Changing a nanobody against a Massilia LprI-domain protein

Our starting design is a 122-residue nanobody, and its target is a lysozyme inhibitor LprI N-terminal domain-containing protein from Massilia, possibly just one domain of it. The structures and outcomes here come from a computational model, so they are plausible predictions that no experiment has checked.

Target: MATAPAPAQSDTLAQIKSLIGKAECSSDSQCQILPIGARPCGGPAGYLAWSTAKTPVSDVQALADRYRGEQQERNTRSGMLSDCRAIAPPAVSCRAGSCQLGDALDAR

Starting nanobody: QVQLQESGGGSVQPGGSLTLSCAASGYTDRFAIDGWFRQAPGKENEGVAAIFRLFGVTTYADSVKGRFTISRDNAKDTVYLRMNSLKPEDTAIYYCASWGGSSARANSAEYWGQGTQVTVSS

Co-folded model of the target and the binder:
């Protein structure tokens, strides 16, 4: 570990998670899927659950766009070396007062 | 009610290009996901590409990656599939589909178009 990352904004994913918080909800309709990051072959690197009842859409969008851009830039510098698999969006529902991702089987 | 109408299908030589369009009416959920699926004769329905309306994030099947591009014009409520470097294996009926951004529906689209034929042959 030769060098530490720059201190500012080195963990945009942590900022997203902090913004989303507990993803508090009272119904499934408040829960949405957040695609995060970018894979070298395109598409998101993963997903988070978030609540439109507690988190402003514009704030989530801004941080998610920033994180995706950071990963796209990293991928461009490193080239296309890894496997490319499509990641199907998971289901999302309100459980125990929080938005939670589920298996695709549970989603149906 | 919600209606999806595909257009832009046709016949093309291998290596050629086509752009499919899917016009939507009555479905304005900004959290929805739009996608393209295809079915070749005797084969199961295959997801081709998807786009998140709010985030503009796209996903692609491995078989079309690098050749196909999905996009959406939010002002027109229209989704496009730009298909380049077409191969005979891409011959299929192409369907556009949409599903909402909430609740469990990852493999089950809520709305489907009627389909448009794409044929790639010399």
């Amino acid at each position: 570990m030769a060098t530490a990352p720059a201190p500012a904004q080195s963990d945009t994913l942590a900022q997203i998670k902090s913004l989303i918080g507990k993803a508090e909800c009272s119904s499934d309709s408040q829960c949405q899927i957040l695609p995060i990051g970018a894979r070298p072959c395109g598409g998101p690197a993963g997903y988070l659950a978030w609540s439109t009842a507690k988190t402003p859409v514009s704030d989530v969008q801004a941080l998610a766009d920033r994180y995706r851009g950071e990963q796209q830039e990293r991928n461009t510098r490193s080239g296309m070396l890894s496997d490319c698999r499509a990641i199907a969006p998971p289901a999302v529902s309100c459980r125990a007062g929080s938005c939670q991702l589920g298996d695709a089987l549970d989603a149906r | 009610q919600v209606q999806l109408q595909e257009s832009g299908g046709g016949s093309v030589q291998p290596g050629g290009s086509l752009t499919l369009s899917c016009a939507a009416s009555g479905y304005t959920d900004r959290f929805a996901i739009d996608g393209w699926f295809r079915q070749a004769p005797g084969k199961e329905n295959e997801g081709v590409a998807a786009i998140f309306r709010l985030f503009g994030v796209t996903t692609y099947a491995d078989s079309v990656k690098g050749r196909f591009t999905i996009s959406r014009d939010n002002a027109k409520d229209t989704v496009y599939l730009r298909m380049n470097s077409l191969k005979p294996e891409d011959t299929a009926i192409y369907y556009c589909a949409s599903w909402g951004g909430s609740s469990a529906r990852a493999n089950s689209a809520e709305y489907w178009g009627q389909g448009t034929q794409v044929t790639v042959s010399s």

Numbering runs sequentially along each chain rather than by an antibody scheme. In the nanobody's CDR1 loop, F31 rests against target Q32, W50, T52 and V57. In CDR2, F52, L54, F55 and V57 cover a patch that includes target L34, P35, Y47 and Q61. CDR3 reaches target P90 and R108. Every change below is to the nanobody.

Would you expect R30P with G101F to loosen the predicted hold? R30 in CDR1 grazes target V57, and G101 in CDR3 lightly touches target C31, Q32, I33 and V92. Yes, the modelled hold loosens greatly, and no reliable placement emerges. Proline may constrain CDR1, or phenylalanine may crowd a space that suits glycine. We keep the starting design.

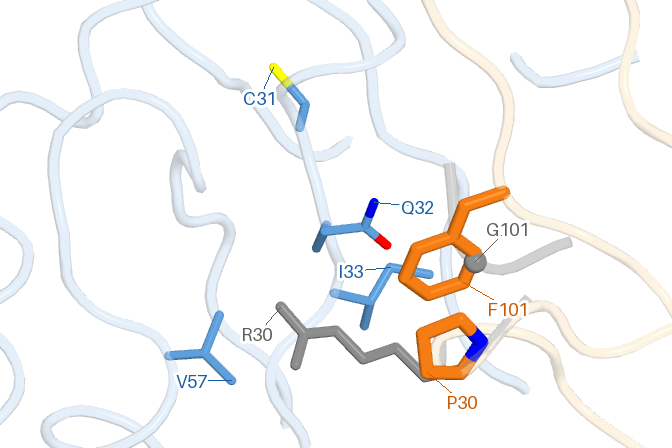
R30P and G101F near target C31, Q32, I33 and V57, with old side chains gray, new ones orange and target residues blue. Throughout, dashed lines are the polar contacts of just the one model drawn; the discussion ignores those that don't recur across predictions.

Is predicted binding lost with R30F and L54W? R30 has only its light touch, while L54 lies against target V57 and Q61 and makes a backbone hydrogen bond to Q61. Yes, it declines steeply, leaving the pose uncertain. Tryptophan may be too bulky for the leucine's place, though R30F could also be responsible.

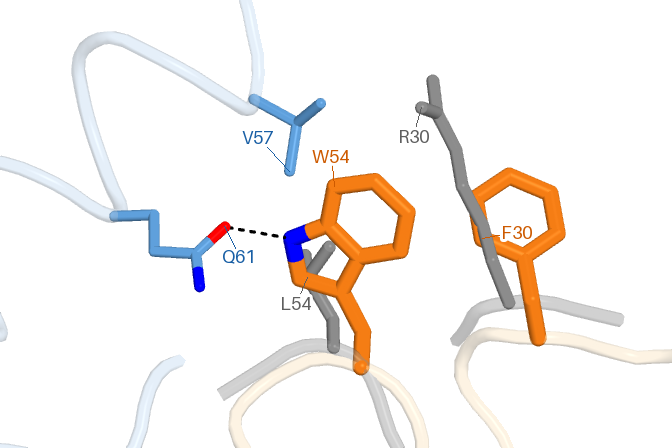
R30F and L54W beside target V57 and Q61.

Is modelled binding enhanced by F31V alone, which replaces the ring resting on target Q32, W50, T52 and V57? No, it is greatly diminished, and the model cannot dock the variant with confidence. Valine is still hydrophobic, but is probably too short to span this patch.

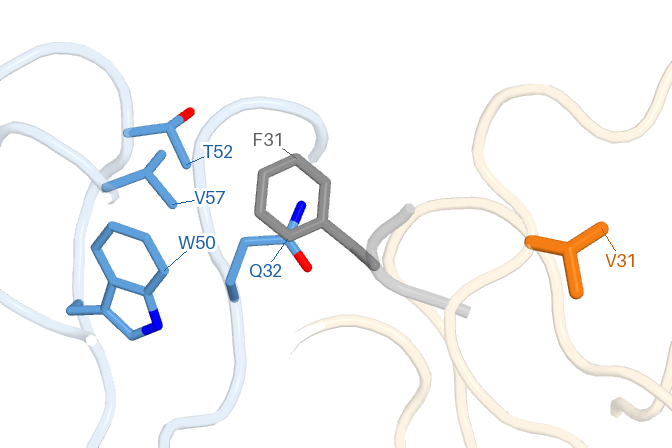
F31V against target Q32, W50, T52 and V57.

How does A50S compare with the best design so far, given that this CDR2 alanine has no lasting contact with the target? It probably outperforms it. S50 just reaches target I87, and framework K65 gains a hydrogen bond to the backbone of target C41. The small hydroxyl may help the nanobody settle, though so light a touch explains little. A50S is carried forward.

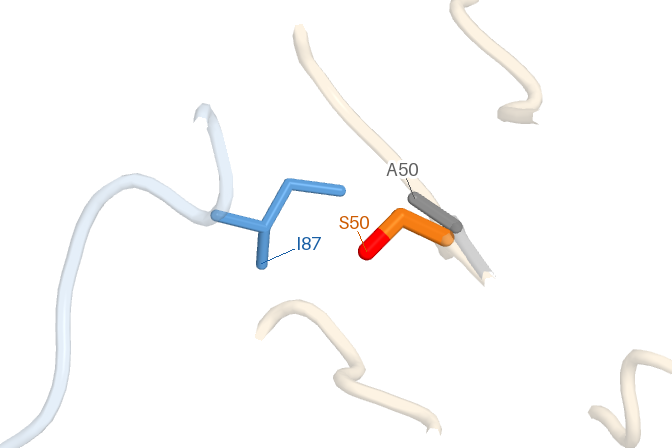
A50S next to target I87.

Could you tell me whether A106G with S108Q improves predicted affinity? In CDR3, A106 now sits against target A91, while S108 has no regular partner. No, computed affinity is about steady. Neither new residue keeps up a contact, which suggests the alanine's packing adds little here. Neither change is adopted.

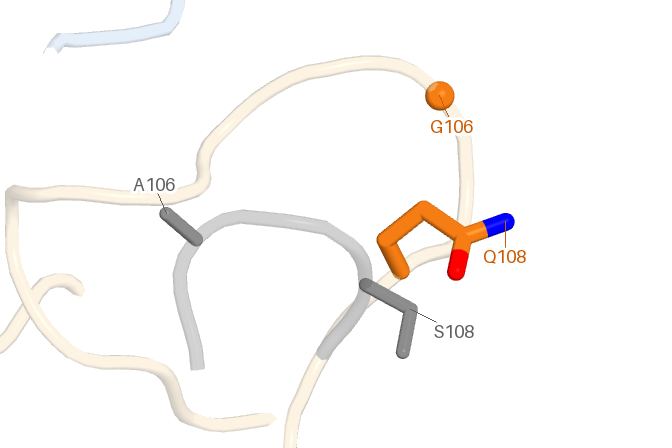
A106G and S108Q, with no target residue near enough to draw.

Would you expect S108Q by itself, replacing that unengaged serine, to loosen the modelled hold? No, it is essentially unchanged. Q108 also stays free of the target. Framework D62 and K65 pick up contacts with target R85 and C84 respectively, without evident benefit, so we keep S108.

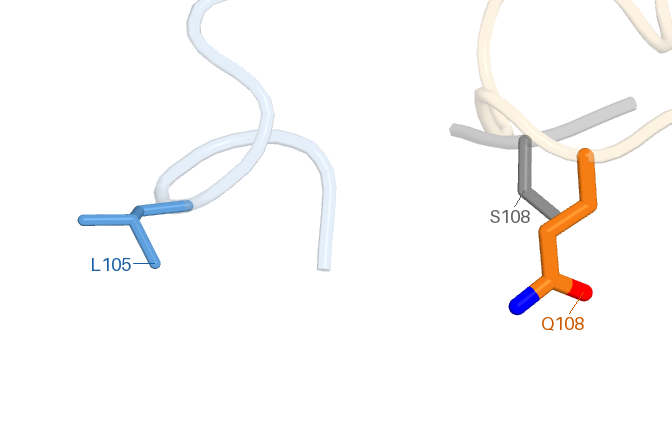
S108Q with target L105.

Is predicted binding lost with F52P, F55I and V57Q together? All three original residues press on target P35. F52 also meets target Y47 and P89, F55 meets target L34, V60 and Q61, and the nanobody's V57 meets target P44 and R68. Yes, it falls sharply, and no dependable complex forms in the model. Removing two rings and adding a polar side chain plausibly dismantles a hydrophobic cluster, but we cannot apportion the loss.

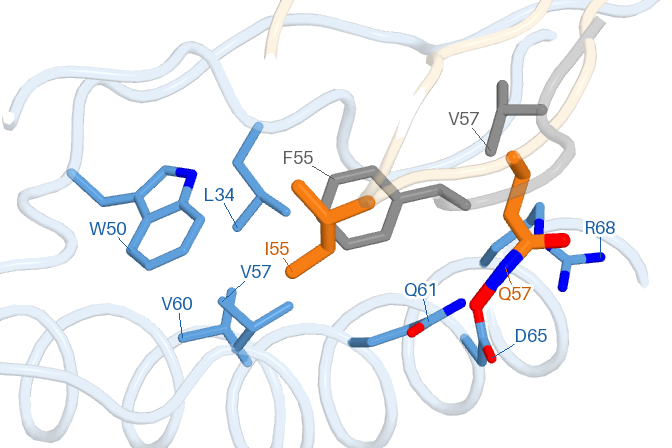
F55I and V57Q near target L34, W50, V60, Q61 and R68.

Is computed binding enhanced by A109P, at a CDR3 position with no consistent target contact? Yes, it is enhanced. P109 stays off the target too, but R30 now packs against target V57, W99 meets target A88, and G101 makes a backbone hydrogen bond to target Q32. Proline restricts the backbone and may hold the loop in a useful shape. The best design so far now carries A50S and A109P.

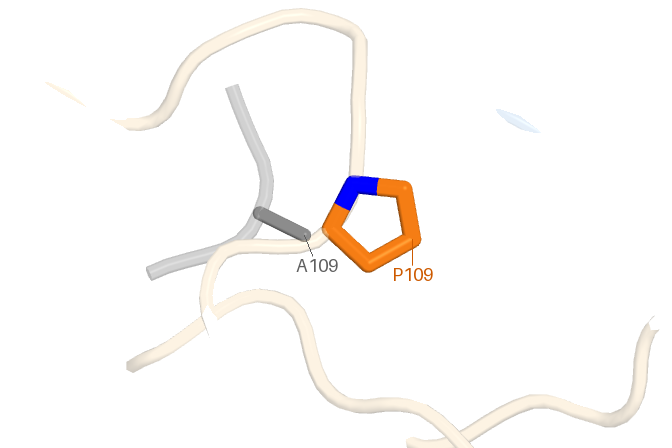
A109P, with no target residue close enough to show.

How does F55Y with N107I compare with that design? F55 covers target L34, P35, V60 and Q61, and N107 skims target A88, P89 and A104 through D106. The variant probably underperforms by a wide margin, and its position on the target is unresolved. Tyrosine's hydroxyl may be awkward to bury, or branched isoleucine may disturb CDR3.

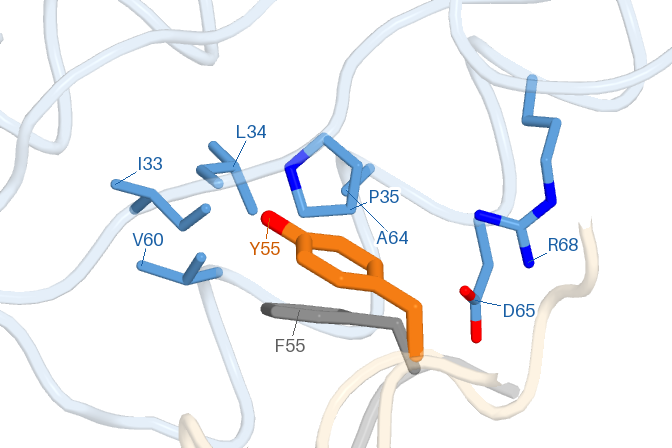
F55Y near target L34, P35, V60 and D65.

Can you say whether F55L, S103P and A106V improve predicted affinity? F55 has the contacts just described, and A106 currently has no firm partner. S103 nestles against target D28, S29 and C31, hydrogen bonding to the backbones of D28 and S29. No, modelled affinity drops. L55 keeps target P35 and Q61 but loses L34 and V60, P103 shifts to target V92, and V106 brushes target A91. Reduced coverage and lost hydrogen bonds could both contribute, despite a new contact between D62 and target D83.

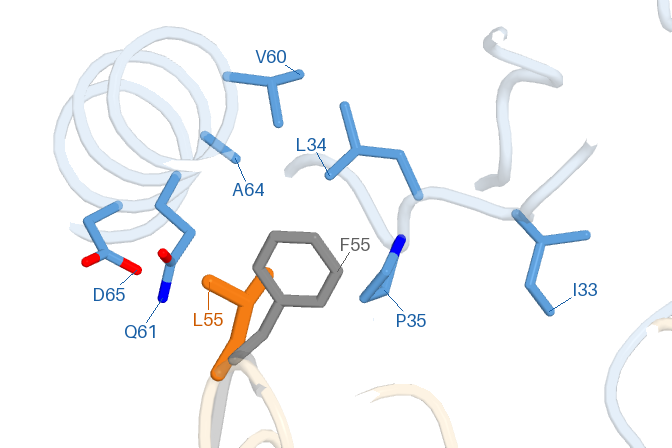
F55L among target L34, P35, V60 and Q61.

Would you expect F31L, putting leucine where the ring meets target Q32, W50, T52 and V57, to loosen the predicted hold? Yes, considerably. L31 loses target W50 and only grazes the other three. R30 also leaves target V57, and S103 loses its contacts with target D28 and C31. Together with valine's result, this suggests that hydrophobicity is insufficient without the ring's broad, flat shape.

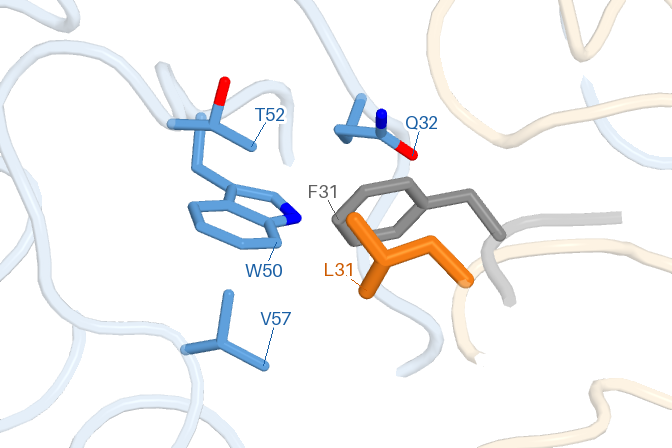
F31L facing target Q32, W50, T52 and V57.

Is modelled binding lost when F31D replaces the same ring on the same patch? Yes, it declines severely, with no trustworthy pose. Aspartate offers less surface and brings a charge that is probably costly to bury beside target W50 and V57.

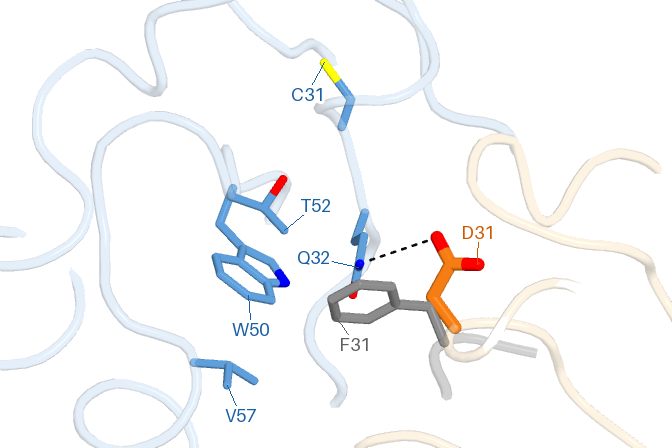
F31D near target Q32, W50, T52 and V57.

Is predicted binding enhanced by F31W with F52Y? F31 occupies its usual patch, and F52 now lies against target I33, P35 and Y47. No, it is much diminished. Yet both new rings keep those partners, and Y52 adds a hydrogen bond to target Y47, while F55 loses target V60. The contacts do not explain so large a decline. Either larger ring might strain the fit, and we keep both phenylalanines.

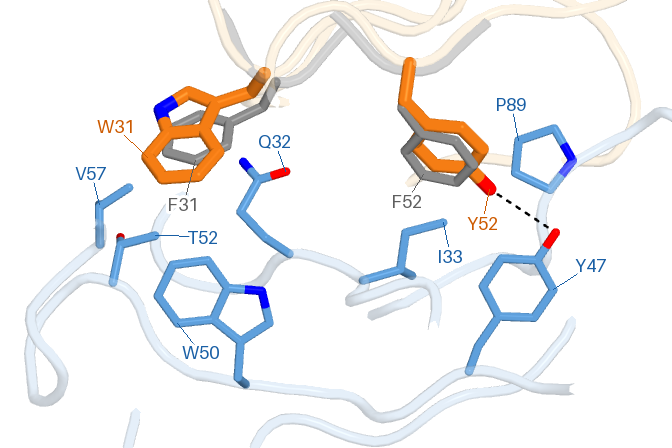
F31W and F52Y with target Q32, I33, Y47, W50, T52 and V57.

How do F31N, I33Q and L54V together compare with the best design so far? Alongside F31's familiar contacts, the nanobody's I33 touches target I33 and P89, and L54 holds target V57 and Q61. The variant probably falls far short, and the model finds no convincing arrangement. Losing the ring at 31 could suffice, judging by the single changes there, so we learn little about the other positions.

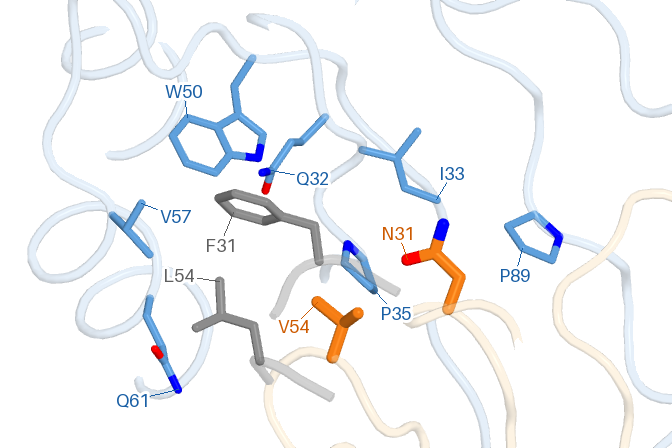
F31N and L54V near target Q32, W50, V57 and Q61.

Could you tell me whether A104R with N107G improves computed affinity? The nanobody's A104 lightly touches target V92, and N107 skims target A88, P89 and A104 through D106. Yes, predicted affinity improves. R104 has no stable partner and G107 just brushes target A88. Elsewhere, T58 gains a backbone hydrogen bond with target G43, while S103 loses contacts with target D28 and C31. Glycine may let CDR3 reseat, but the contacts give no clear reason. Both changes are carried forward.

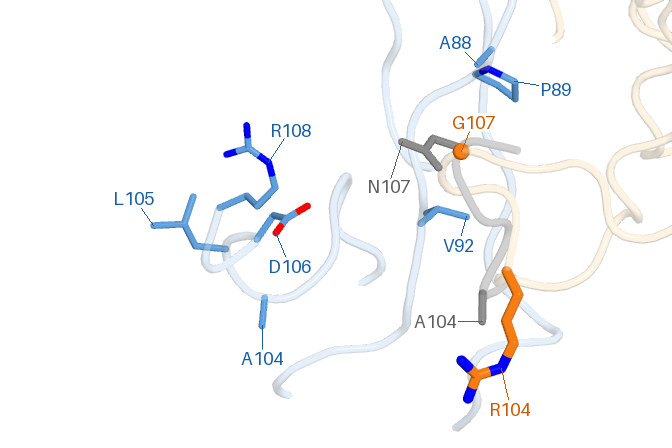
A104R and N107G near target A88, P89, V92 and D106.

Would you expect G100R, A106G and E110D to loosen the modelled hold? Of the original residues, only A106 has a steady partner, target A91. No, the predicted hold tightens. R100 and D110 make no lasting contact, and G106 skims target P89, P90 and A91. Meanwhile R104 forms a salt bridge with target D28, S103 makes a backbone hydrogen bond with target V92, and S50 packs against target I87, although G101 loses its bond to target Q32. The changes probably reshape CDR3 together, and none can be credited alone. All three are kept.

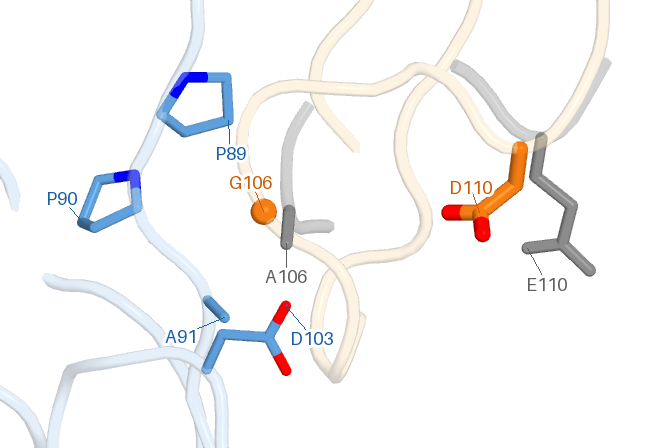
A106G and E110D near target P89, P90, A91 and D103.

Is predicted binding lost with L54I and F55S? L54 sits on target V57 and Q61, bonding to Q61 through the backbone, and F55 covers target L34, P35 and Q61. Yes, it declines heavily. I54 retains only target V57, and S55 hardly reaches target P35 and Q61. F37 and S50 both lose target I87, though R104 gains target I33. Thinner CDR2 packing probably unsettles the wider interface.

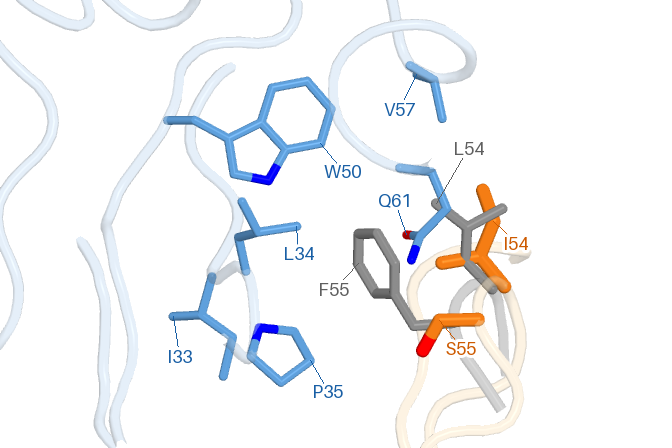
L54I and F55S beside target L34, P35, V57 and Q61.

Is modelled binding enhanced by S103V, replacing a serine whose backbone bonds to that of target V92? No, it is diminished. V103 keeps that bond and adds packing on target A91, but G107 loses its backbone bond with target P89, S50 leaves target I87, and T59 leaves target R85. A bulkier nonpolar residue may shift the loop at its neighbours' expense, so S103 stays.

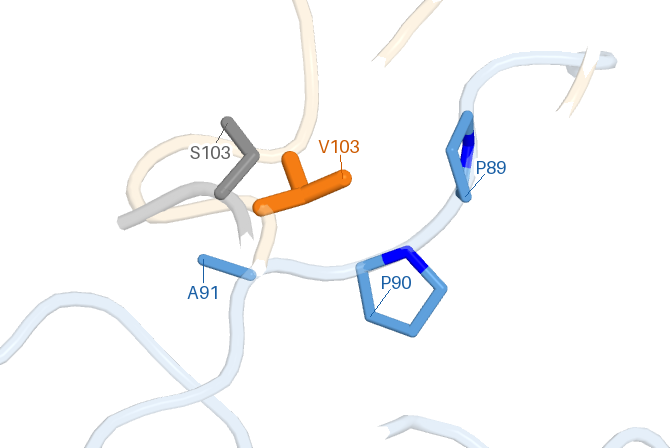
S103V near target P89, P90 and A91.

The best design overall therefore carries A50S, G100R, A104R, A106G, N107G, A109P and E110D. It is predicted to bind far better than the start, with a confidently modelled interface.

Final nanobody: QVQLQESGGGSVQPGGSLTLSCAASGYTDRFAIDGWFRQAPGKENEGVASIFRLFGVTTYADSVKGRFTISRDNAKDTVYLRMNSLKPEDTAIYYCASWRGSSRRGGSPDYWGQGTQVTVSS

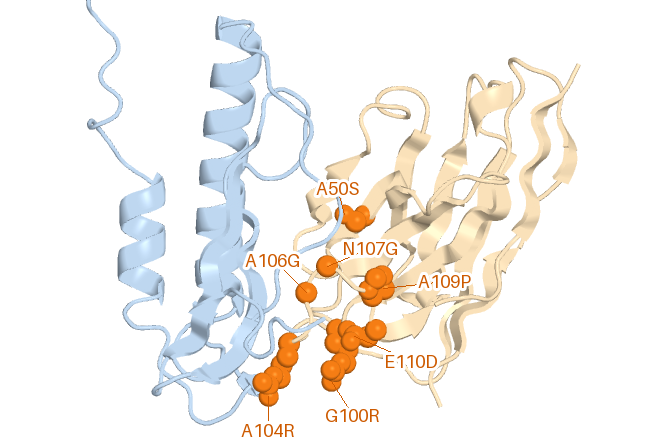
The whole final complex, with the target pale blue, the nanobody pale orange and side chains that differ from the start as orange spheres.

So what does this target want? The predictions favor phenylalanine at nanobody position 31, against target Q32, W50, T52 and V57. They also favor keeping F52, L54, F55 and V57 as a hydrophobic CDR2 cluster over target P35 and the surface around Q61, although those positions were only changed in combinations. A small polar side chain suits position 50, where serine ends up hydrogen bonding to the backbone of target I87.

In CDR3, the predictions favor a loop shaped to meet the target's backbone. S102 bonds to target D28, C31 and Q32, S103 to target V92, and G107 to target P89, while W99 rests on target A88 and P89 and the positive R104 pairs with target D28. Proline at 109 appears to help without touching the target.

The predictions argue against smaller or charged residues at 31, wholesale replacement of the CDR2 cluster, and valine at 103. Enlarging the rings at 31 and 52 together also fares poorly, a reminder that an added hydrogen bond need not mean a better predicted fit.